The target was a co-chaperone DjlA N-terminal domain-containing protein from Sorangium.

Target sequence: MTDETQLSFPHLEISKLEAMVEIMFLAAYADGSVNEAERDELAGHVAAMSVGRIGADVVETLIAIIERSVREEGRRGRFAALRARLPDVRMREAAIELAVRLVAADGVIHESEHALLVEAAEALEVPIAFKGRVAPGSAR

Starting minibinder sequence: MESDEEFEELIKIAIAIAELFLAWKKLRKELNSGDDSEDRAEELMEEFKEKLRDIFEIFFEEN

The two are predicted to dock like this:
């Protein structure tokens, strides 16, 4: 049995992955769309499924990001710090694009969600180019 | 500066995590409806677990 020879992620840097995930969560959920109880429930499901699996430390990293992302004080400062952790603009753009996808999942971008995405993109020095912002309440 | 390979690896994983969060959002919406949707809630819970399993499998395949 020798199927572990694949080099799927030889260049993976976990700290950059963490920064991308935190950007997505802060932009998509920090306005209260996932409150503290909902965050704890999500983390509980993730933890329960990770018991005994090799990837559990990555899952605990995700849980820590989820738990950390509810705090709103210094949100612009958080995005600035995350900008510094991701010097490659392509990664910041991808994180914002994924955040837009999360926000628009039900086909509607609310005004508060739109404002957070704009704030995030400005702090991350990423152009905003989502086309569903023609009218509030209509994402597409 | 990061290479194209690093970008592609990070994006693959980030997309998988985004799909997990989408599945969670759908499940939460169904559970918050609180209506007659037990079968739908079970279906969405299985979808969420499947996306979470996908993430574990991504990291099990490295090296």
């Amino acid at each position: 049995m020798t199927d572990e020879t694949q080099l799927s992620f030889p260049h993976l840097e976990i700290s950059k992955l963490e920064a991308m995930v935190e950007i997505m969560f802060l932009a998509a959920y920090a306005d209260g769309s996932v409150n503290e109880a909902e965050r704890d429930e999500l983390a509980g499901h993730v933890a329960a499924m990770s018991v005994g699996r090799i990837g559990a430390d990555v899952v605990e990293t995700l849980i820590a990001i989820i738990e950390r992302s509810v705090r709103e004080e210094g949100r612009r400062g958080r995005f600035a710090a995350l900008r510094a952790r991701l010097p490659d603009v392509r990664m910041r753009e991808a994180a914002i694009e994924l955040a837009v996808r999360l926000v628009a999942a039900d086909g509607v971008i609310h005004e508060s969600e739109h404002a957070l995405l704009v704030e995030a993109a400005e702090a991350l020095e990423v152009p905003i180019a989502f086309k569903g912002r023609v009218a509030p309440g209509s994402a597409r | 500066m990061e290479s194209d390979e690093e970008f592609e690896e990070l994006i693959k994983i980030a997309i998988a995590i985004a799909e997990l969060f989408l599945a969670w959002k759908k499940l939460r919406k169904e559970l918050n409806s609180g209506d007659d949707s037990e079968d739908r809630a079970e279906e969405l819970m299985e979808e969420f677990k499947e996306k979470l399993r996908d993430i574990f499998e991504i990291f099990f395949e490295e090296n």

All structures and outcomes described here were computed, and none was tested by experiment.

E6D+L22W+K25N+E62D was a large predicted loss for binding. In the starting binder, L22 lay against target R101, L102 and A105, K25 hydrogen-bonded to the neighbouring target backbone, and E6 formed a salt bridge with target K16. The variant could not be placed reliably. Tryptophan may have crowded the site and the shorter side chains fallen short of their partners, but no single mutation could be blamed.

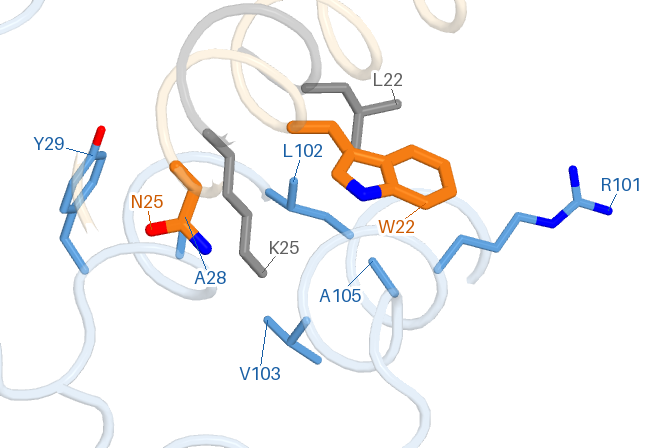
L22W and K25N near target R101, L102, V103 and A105, with old side chains gray, new ones orange and target residues blue. In every panel, a dashed line is a polar contact in that particular model; the discussion ignores those that don't recur across predictions.

The modelled interaction made by M1S+A14G+K26R+K29R gained strength over the starting design. On the binder's first helix, R26 formed a salt bridge with target D106 that lysine had not made, plausibly helped by arginine's broad charged tip. G14 only grazed the target, as alanine had, while S1 and R29 made no lasting contact. The four mutations were carried forward together as the incumbent.

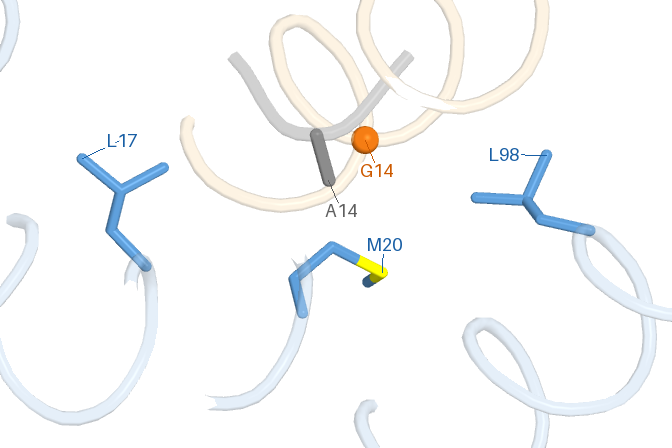
A14G beside target L17, M20 and L98.

E6D+L52I+I58E appeared strongly detrimental to predicted binding, and the binder shifted. The shorter D6 kept target H11 but lost the K16 salt bridge and its other neighbours. On the second helix, I52 no longer reached target V46 and M49, and E58 gave up the contact with target F9, whose aromatic ring offers little to a carboxylate.

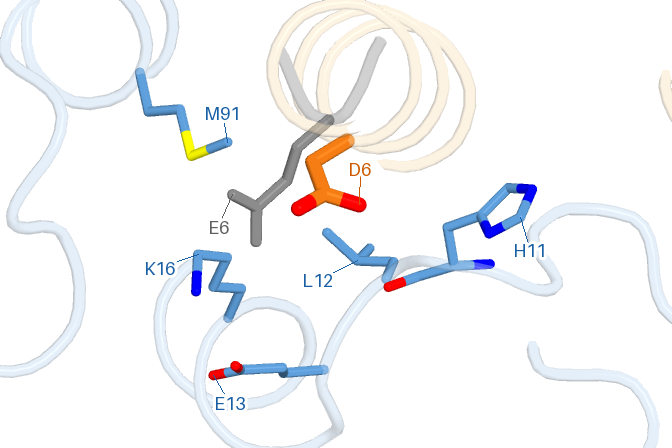
E6D beside target H11, L12, E13, K16 and M91.

With E6R+I11L+F21H, predicted binding worsened greatly, and no dependable pose emerged. Binder F21 had occupied a hydrophobic patch formed by target M24, F25, A28 and L102, probably a poor setting for the more polar histidine. E6R also reversed a charge beside target K16, whereas binder I11 had scarcely met the target.

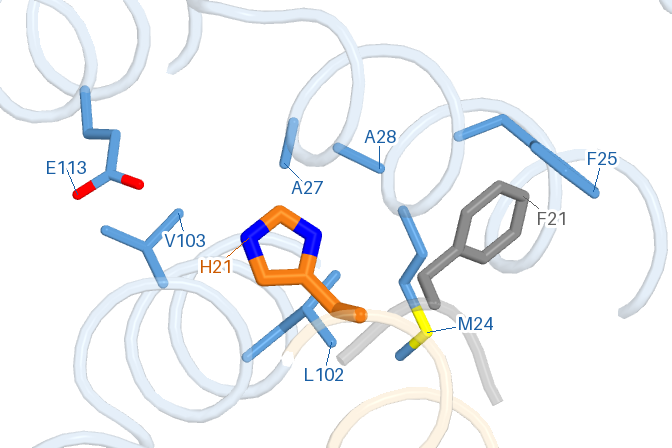
F21H among target M24, F25, A28 and L102.

The predicted affinity of E5K+L10K+I13Y+F56V was far lower than the incumbent's, with the binder's position left uncertain. Binder L10 had nestled among target L12, K16, M20 and M91, where lysine would bring a charge into largely nonpolar surroundings. Tyrosine also added bulk beside target F9 and L17, and valine removed a ring that had spanned target V46, M49, S50 and I54.

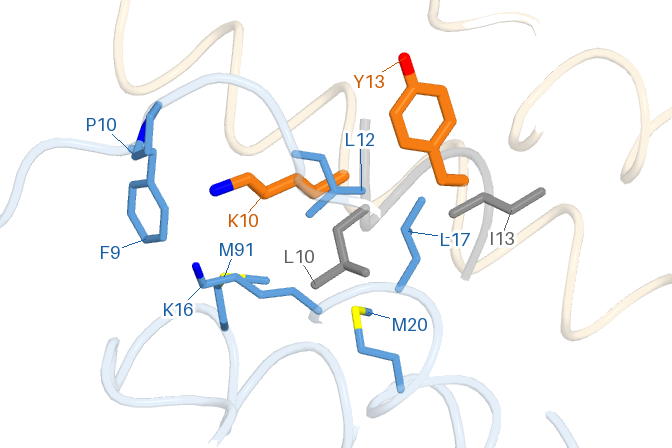
L10K and I13Y near target F9, L12, K16, L17, M20 and M91.

E9D+K25Q+R26Y+F59R was a heavy loss for binding in the prediction. Binder D9 retained the hydrogen bonds to target H11 and L12, so the visible damage lay elsewhere. Q25 exchanged a salt bridge with target E113 for a hydrogen bond to the A28 backbone, Y26 lost the bridge to target D106, and R59 abandoned the hydrophobic contacts with target F9 and L17.

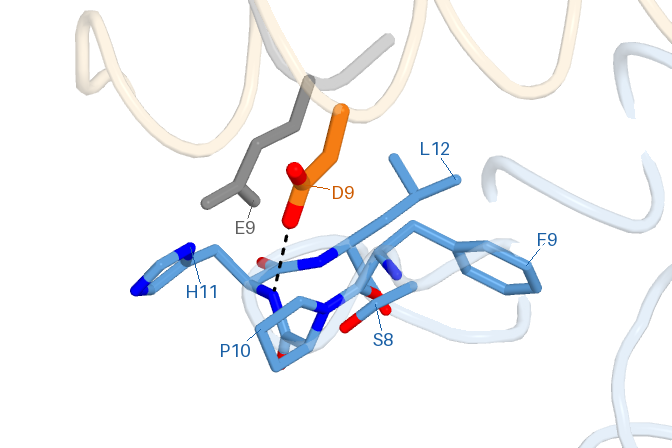
E9D beside target F9, H11 and L12.

The computed interaction made by E5Y+E6K+L10F kept roughly the strength of the incumbent, which stayed in place. Binder Y5 still touched target H11, and K6 traded the salt bridge with target K16 for one with E13. F10 kept leucine's neighbours and also reached target L86. In this combination, then, position 6 could pair with either charge and position 10 could accommodate a larger hydrophobe.

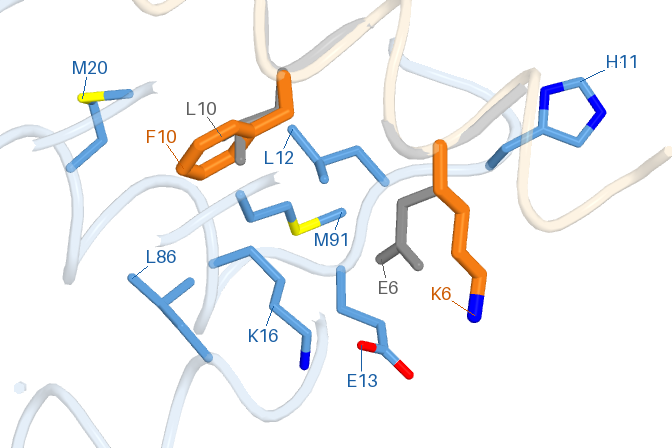
L10F and E6K near target E13, K16, M20, L86 and M91.

E2I+L27Y+F60D appeared beneficial to predicted binding and became the incumbent. Binder positions 2 and 27 had lacked steady contacts. Now I2 rested against target D88 and M91, while Y27 leaned on target E41 and hydrogen-bonded to it. D60 replaced a ring's contact with target R53 by a salt bridge. Each side chain suited its partners, although their separate contributions were unknown.

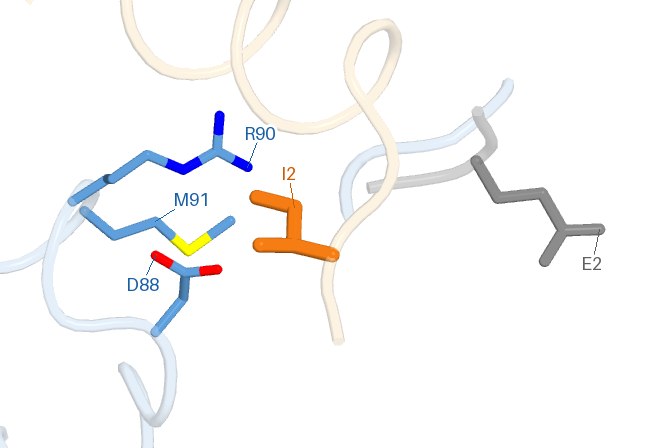
E2I near target D88, R90 and M91, with the old binder laid onto the new pose.

For E6Y+M45R+L52M+E62F, computed binding deteriorated sharply, and the complex could not be modelled with confidence. Tyrosine at binder position 6 could form no salt bridge with either target K16 or E13. The other mutations altered second-helix contacts with target H45, V46, M49, F9 and P10, leaving the cause unresolved.

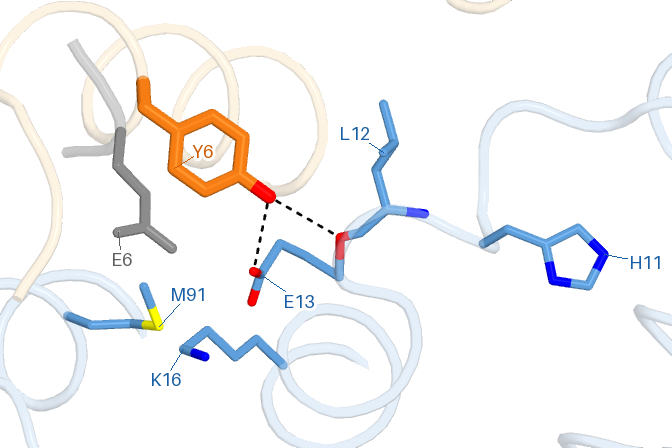
E6Y beside target H11, L12, E13, K16 and M91.

G14L+F48M+N63D seemingly had a much lower affinity than the incumbent, the prediction giving no trustworthy pose. Binder G14 had lain close to target M20 and L98, where there may have been room for glycine or alanine but not leucine. The design also removed the ring against target L42 and H45 and changed the terminal residue that hydrogen-bonded to the target S8 backbone.

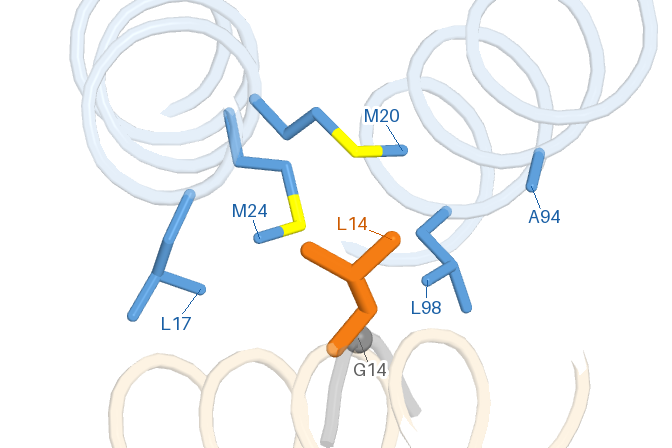
G14L facing target L17, M20, M24, A94 and L98.

E6D+F7V+E9Y+D60W was a severe predicted loss for binding and had no well-defined placement. Binder E9 had hydrogen-bonded to target H11 and the backbone of H11 and L12, an arrangement tyrosine was unlikely to reproduce. Valine offered less surface to target R90 and M91, and tryptophan could not form a salt bridge with target R53. Every design containing E6D fared badly, but it was never tested alone.

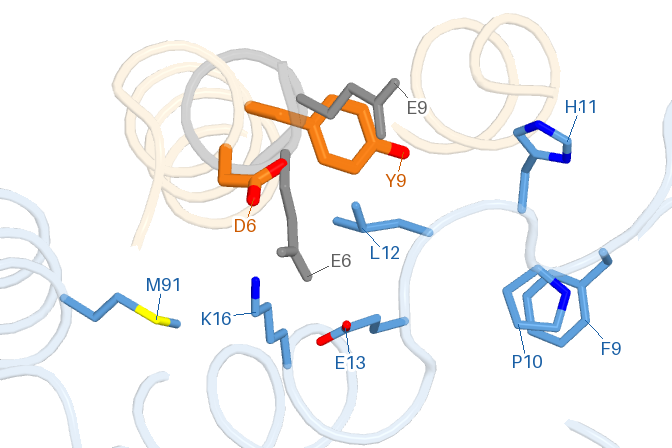
E6D and E9Y near target F9, H11, L12, E13 and K16.

The predicted interaction made by E5R+I13Y+F48Y lost strength against the incumbent. Binder Y13 reached beyond target F9 and L17 to L12, M20, V21 and S50, hydrogen-bonding to the last. However, the binder moved, its I2 lost target D88 and M91, and Y48 only brushed target H45. R5 stayed against target H11. The bulkier residue at position 13 may have gained its contacts at the expense of the overall fit.

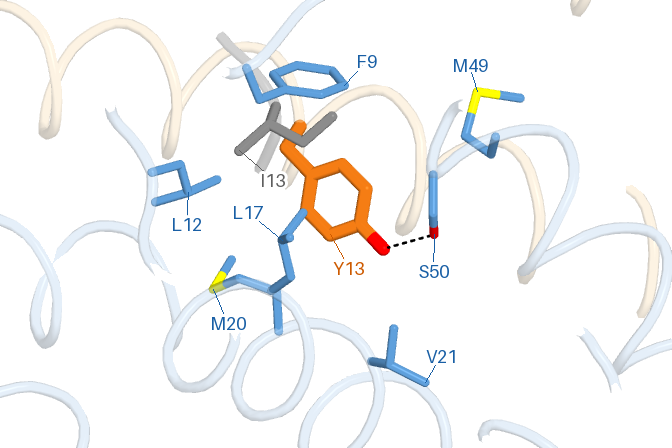
I13Y among target F9, L12, L17, M20, V21 and S50.

F21E+F56Q+N63Y appeared highly detrimental to modelled binding. Binder E21 hydrogen-bonded to target Y29 but lost M24 and A28. Q56 exchanged broad contact with target L7, M49, S50, R53 and I54 for a backbone hydrogen bond, and Y63 touched target L7 instead of bonding to S8. The new polar interactions probably could not compensate for the lost aromatic surface.

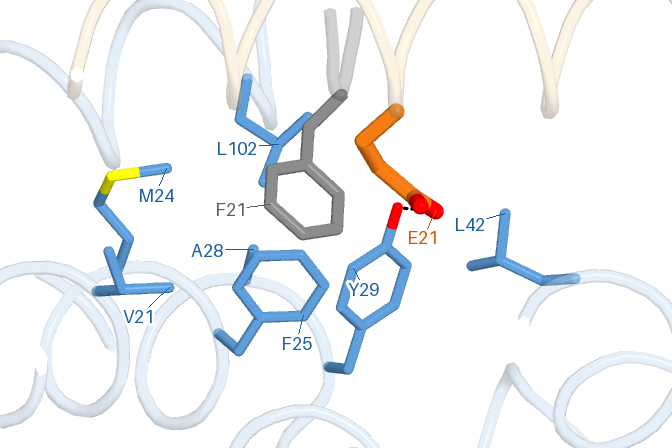
F21E among target M24, F25, A28, Y29 and L102.

With I2Y+R28Q+L52M, predicted binding improved, and this design became the incumbent. Binder Y2 lay against target P87 and D88, giving up M91; aromatic rings often sit well against proline. Q28 still touched target E38 but lacked arginine's salt bridges to E38 and E41, while M52 kept target V46 and M49 and lost H45. These contacts did not readily explain the gain.

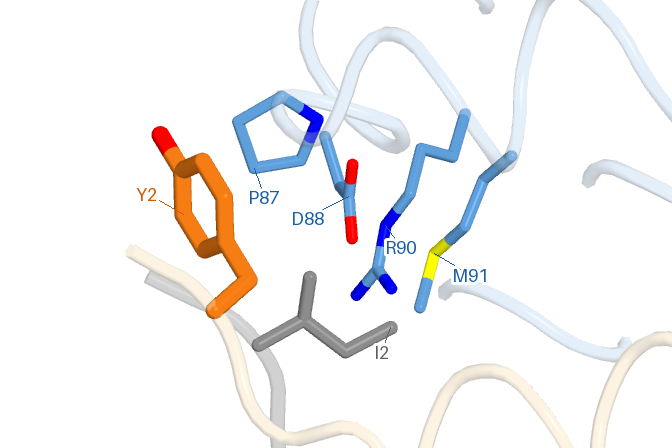
I2Y near target P87, D88, R90 and M91.

The computed affinity of Y2I+W24F+F59I fell far below the incumbent's. Binder W24 had hydrogen-bonded to target Y29 and E38 and lain along E38, E41, L42 and H45. Phenylalanine, smaller and lacking the indole NH, retained only E41 and L42. Binder I59 lost target S8 and L17. Since I2 had served in an earlier incumbent and regained target M91 here, the other two mutations were the likelier causes.

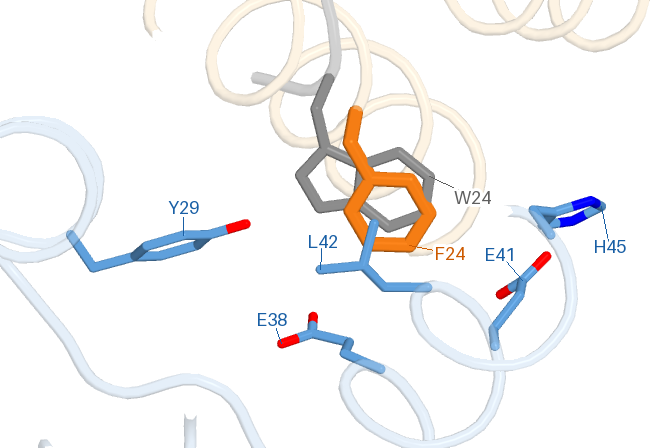
W24F beside target Y29, E38, E41, L42 and H45.

F7P+L10A+R29K+K49M was a major loss for predicted binding, with no convincing pose. Binder F7 and L10 had both contacted target M91, with L10 also meeting L12 and M20. Proline could distort the first helix, and alanine would leave much of leucine's space empty. The other mutations affected binder R29, by now bridged to target D106, and binder K49, which touched target M49.

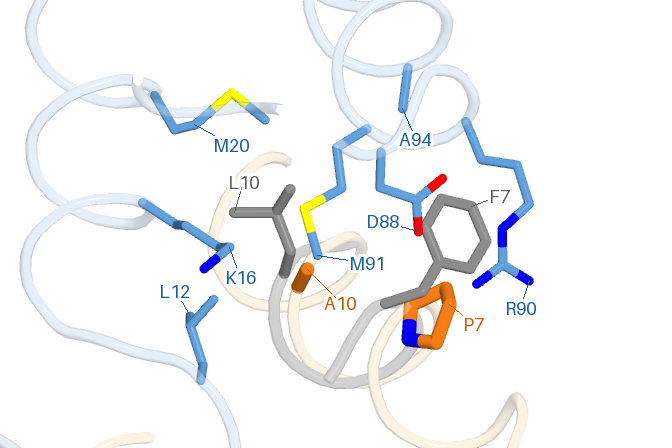
L10A and F7P near target L12, M20, R90 and M91, with the variant laid onto the earlier design's pose.

The modelled interaction made by E9Q+Y27F+M45F was far weaker than the incumbent's, and its geometry was uncertain. Glutamine replaced an acceptor oxygen of binder E9 with a donor group, potentially upsetting the hydrogen bonds to the target's H11–L12 loop. Phenylalanine at position 27 lacked the hydroxyl for bonding to target E41, and at position 45 it put a rigid ring beside target H45.

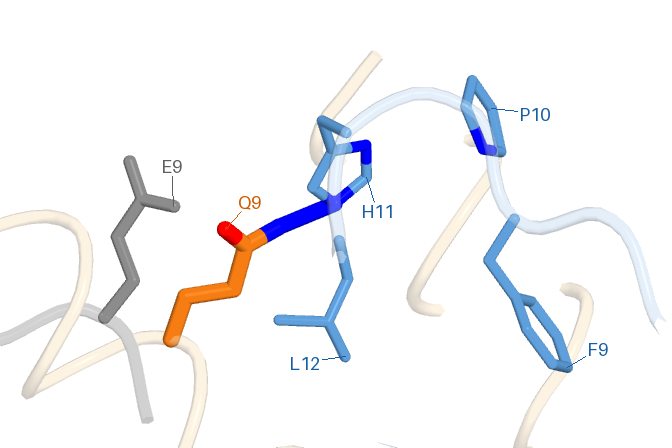
E9Q beside target F9, P10, H11 and L12.

A18E+K25A+R29A+R53K appeared very detrimental to predicted binding and yielded no reliable complex. Binder A18 had faced target M24, L98 and L102, a nonpolar setting likely to disfavor glutamate. The two alanines removed the salt bridges to target E113 and D106, while R53K conservatively changed a binder residue touching target M49.

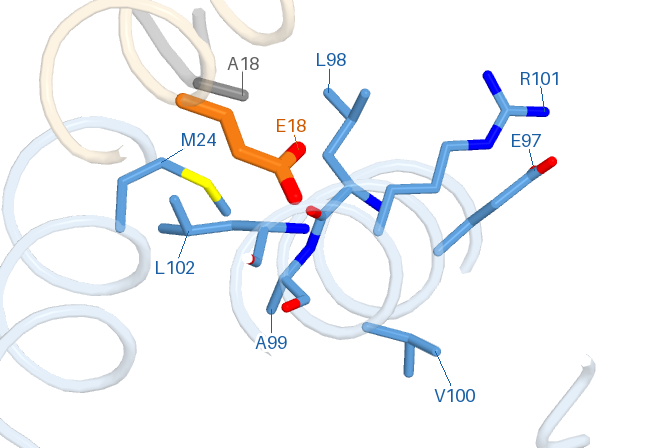
A18E near target M24, L98 and L102, with the variant laid onto the earlier design's pose.

The best design overall was therefore the one produced by I2Y+R28Q+L52M. It differed from the start by M1S+E2Y+A14G+K26R+L27Y+R28Q+K29R+L52M+F60D, had a confidently modelled interface and was predicted to bind far better.

Final sequence: SYSDEEFEELIKIGIAIAELFLAWKRYQRELNSGDDSEDRAEELMEEFKEKMRDIFEIFDEEN

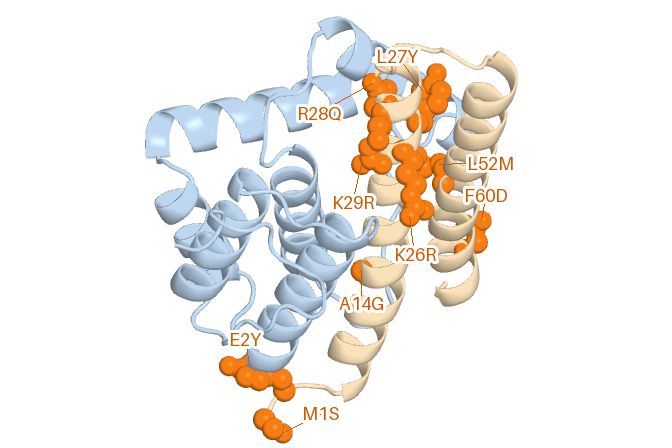
The whole final complex, with the target pale blue, the binder pale orange and side chains differing from the start as orange spheres.

Because mutations were always combined, the preferences of individual positions remained inferences. The predictions favored a hydrophobic core on the binder's first helix: F7 against target M91, leucine or phenylalanine at 10 near M20, I13 against F9 and L17, and F21 and L22 around L102, with small residues at 14 and 18. On the second helix they favored F48 against target L42 and H45, methionine or leucine at 52 against V46 and M49, and F56 and F59 covering the target's I54 region and N-terminal loop.

Around this core, the predictions favored a carboxylate at binder position 9 for the target's H11–L12 loop, a long charged residue at 6 for K16 or E13, and W24 and Y27 for hydrogen bonds to E38 and E41. They also favored basic residues at 25, 26 and 29 facing target E113 and D106, an acid at 60 facing target R53, and tyrosine at 2 against target P87. They disfavored designs that put polar or charged groups into the hydrophobic patches, shrank the aromatic anchors, or added bulk at 13, 14 or 18.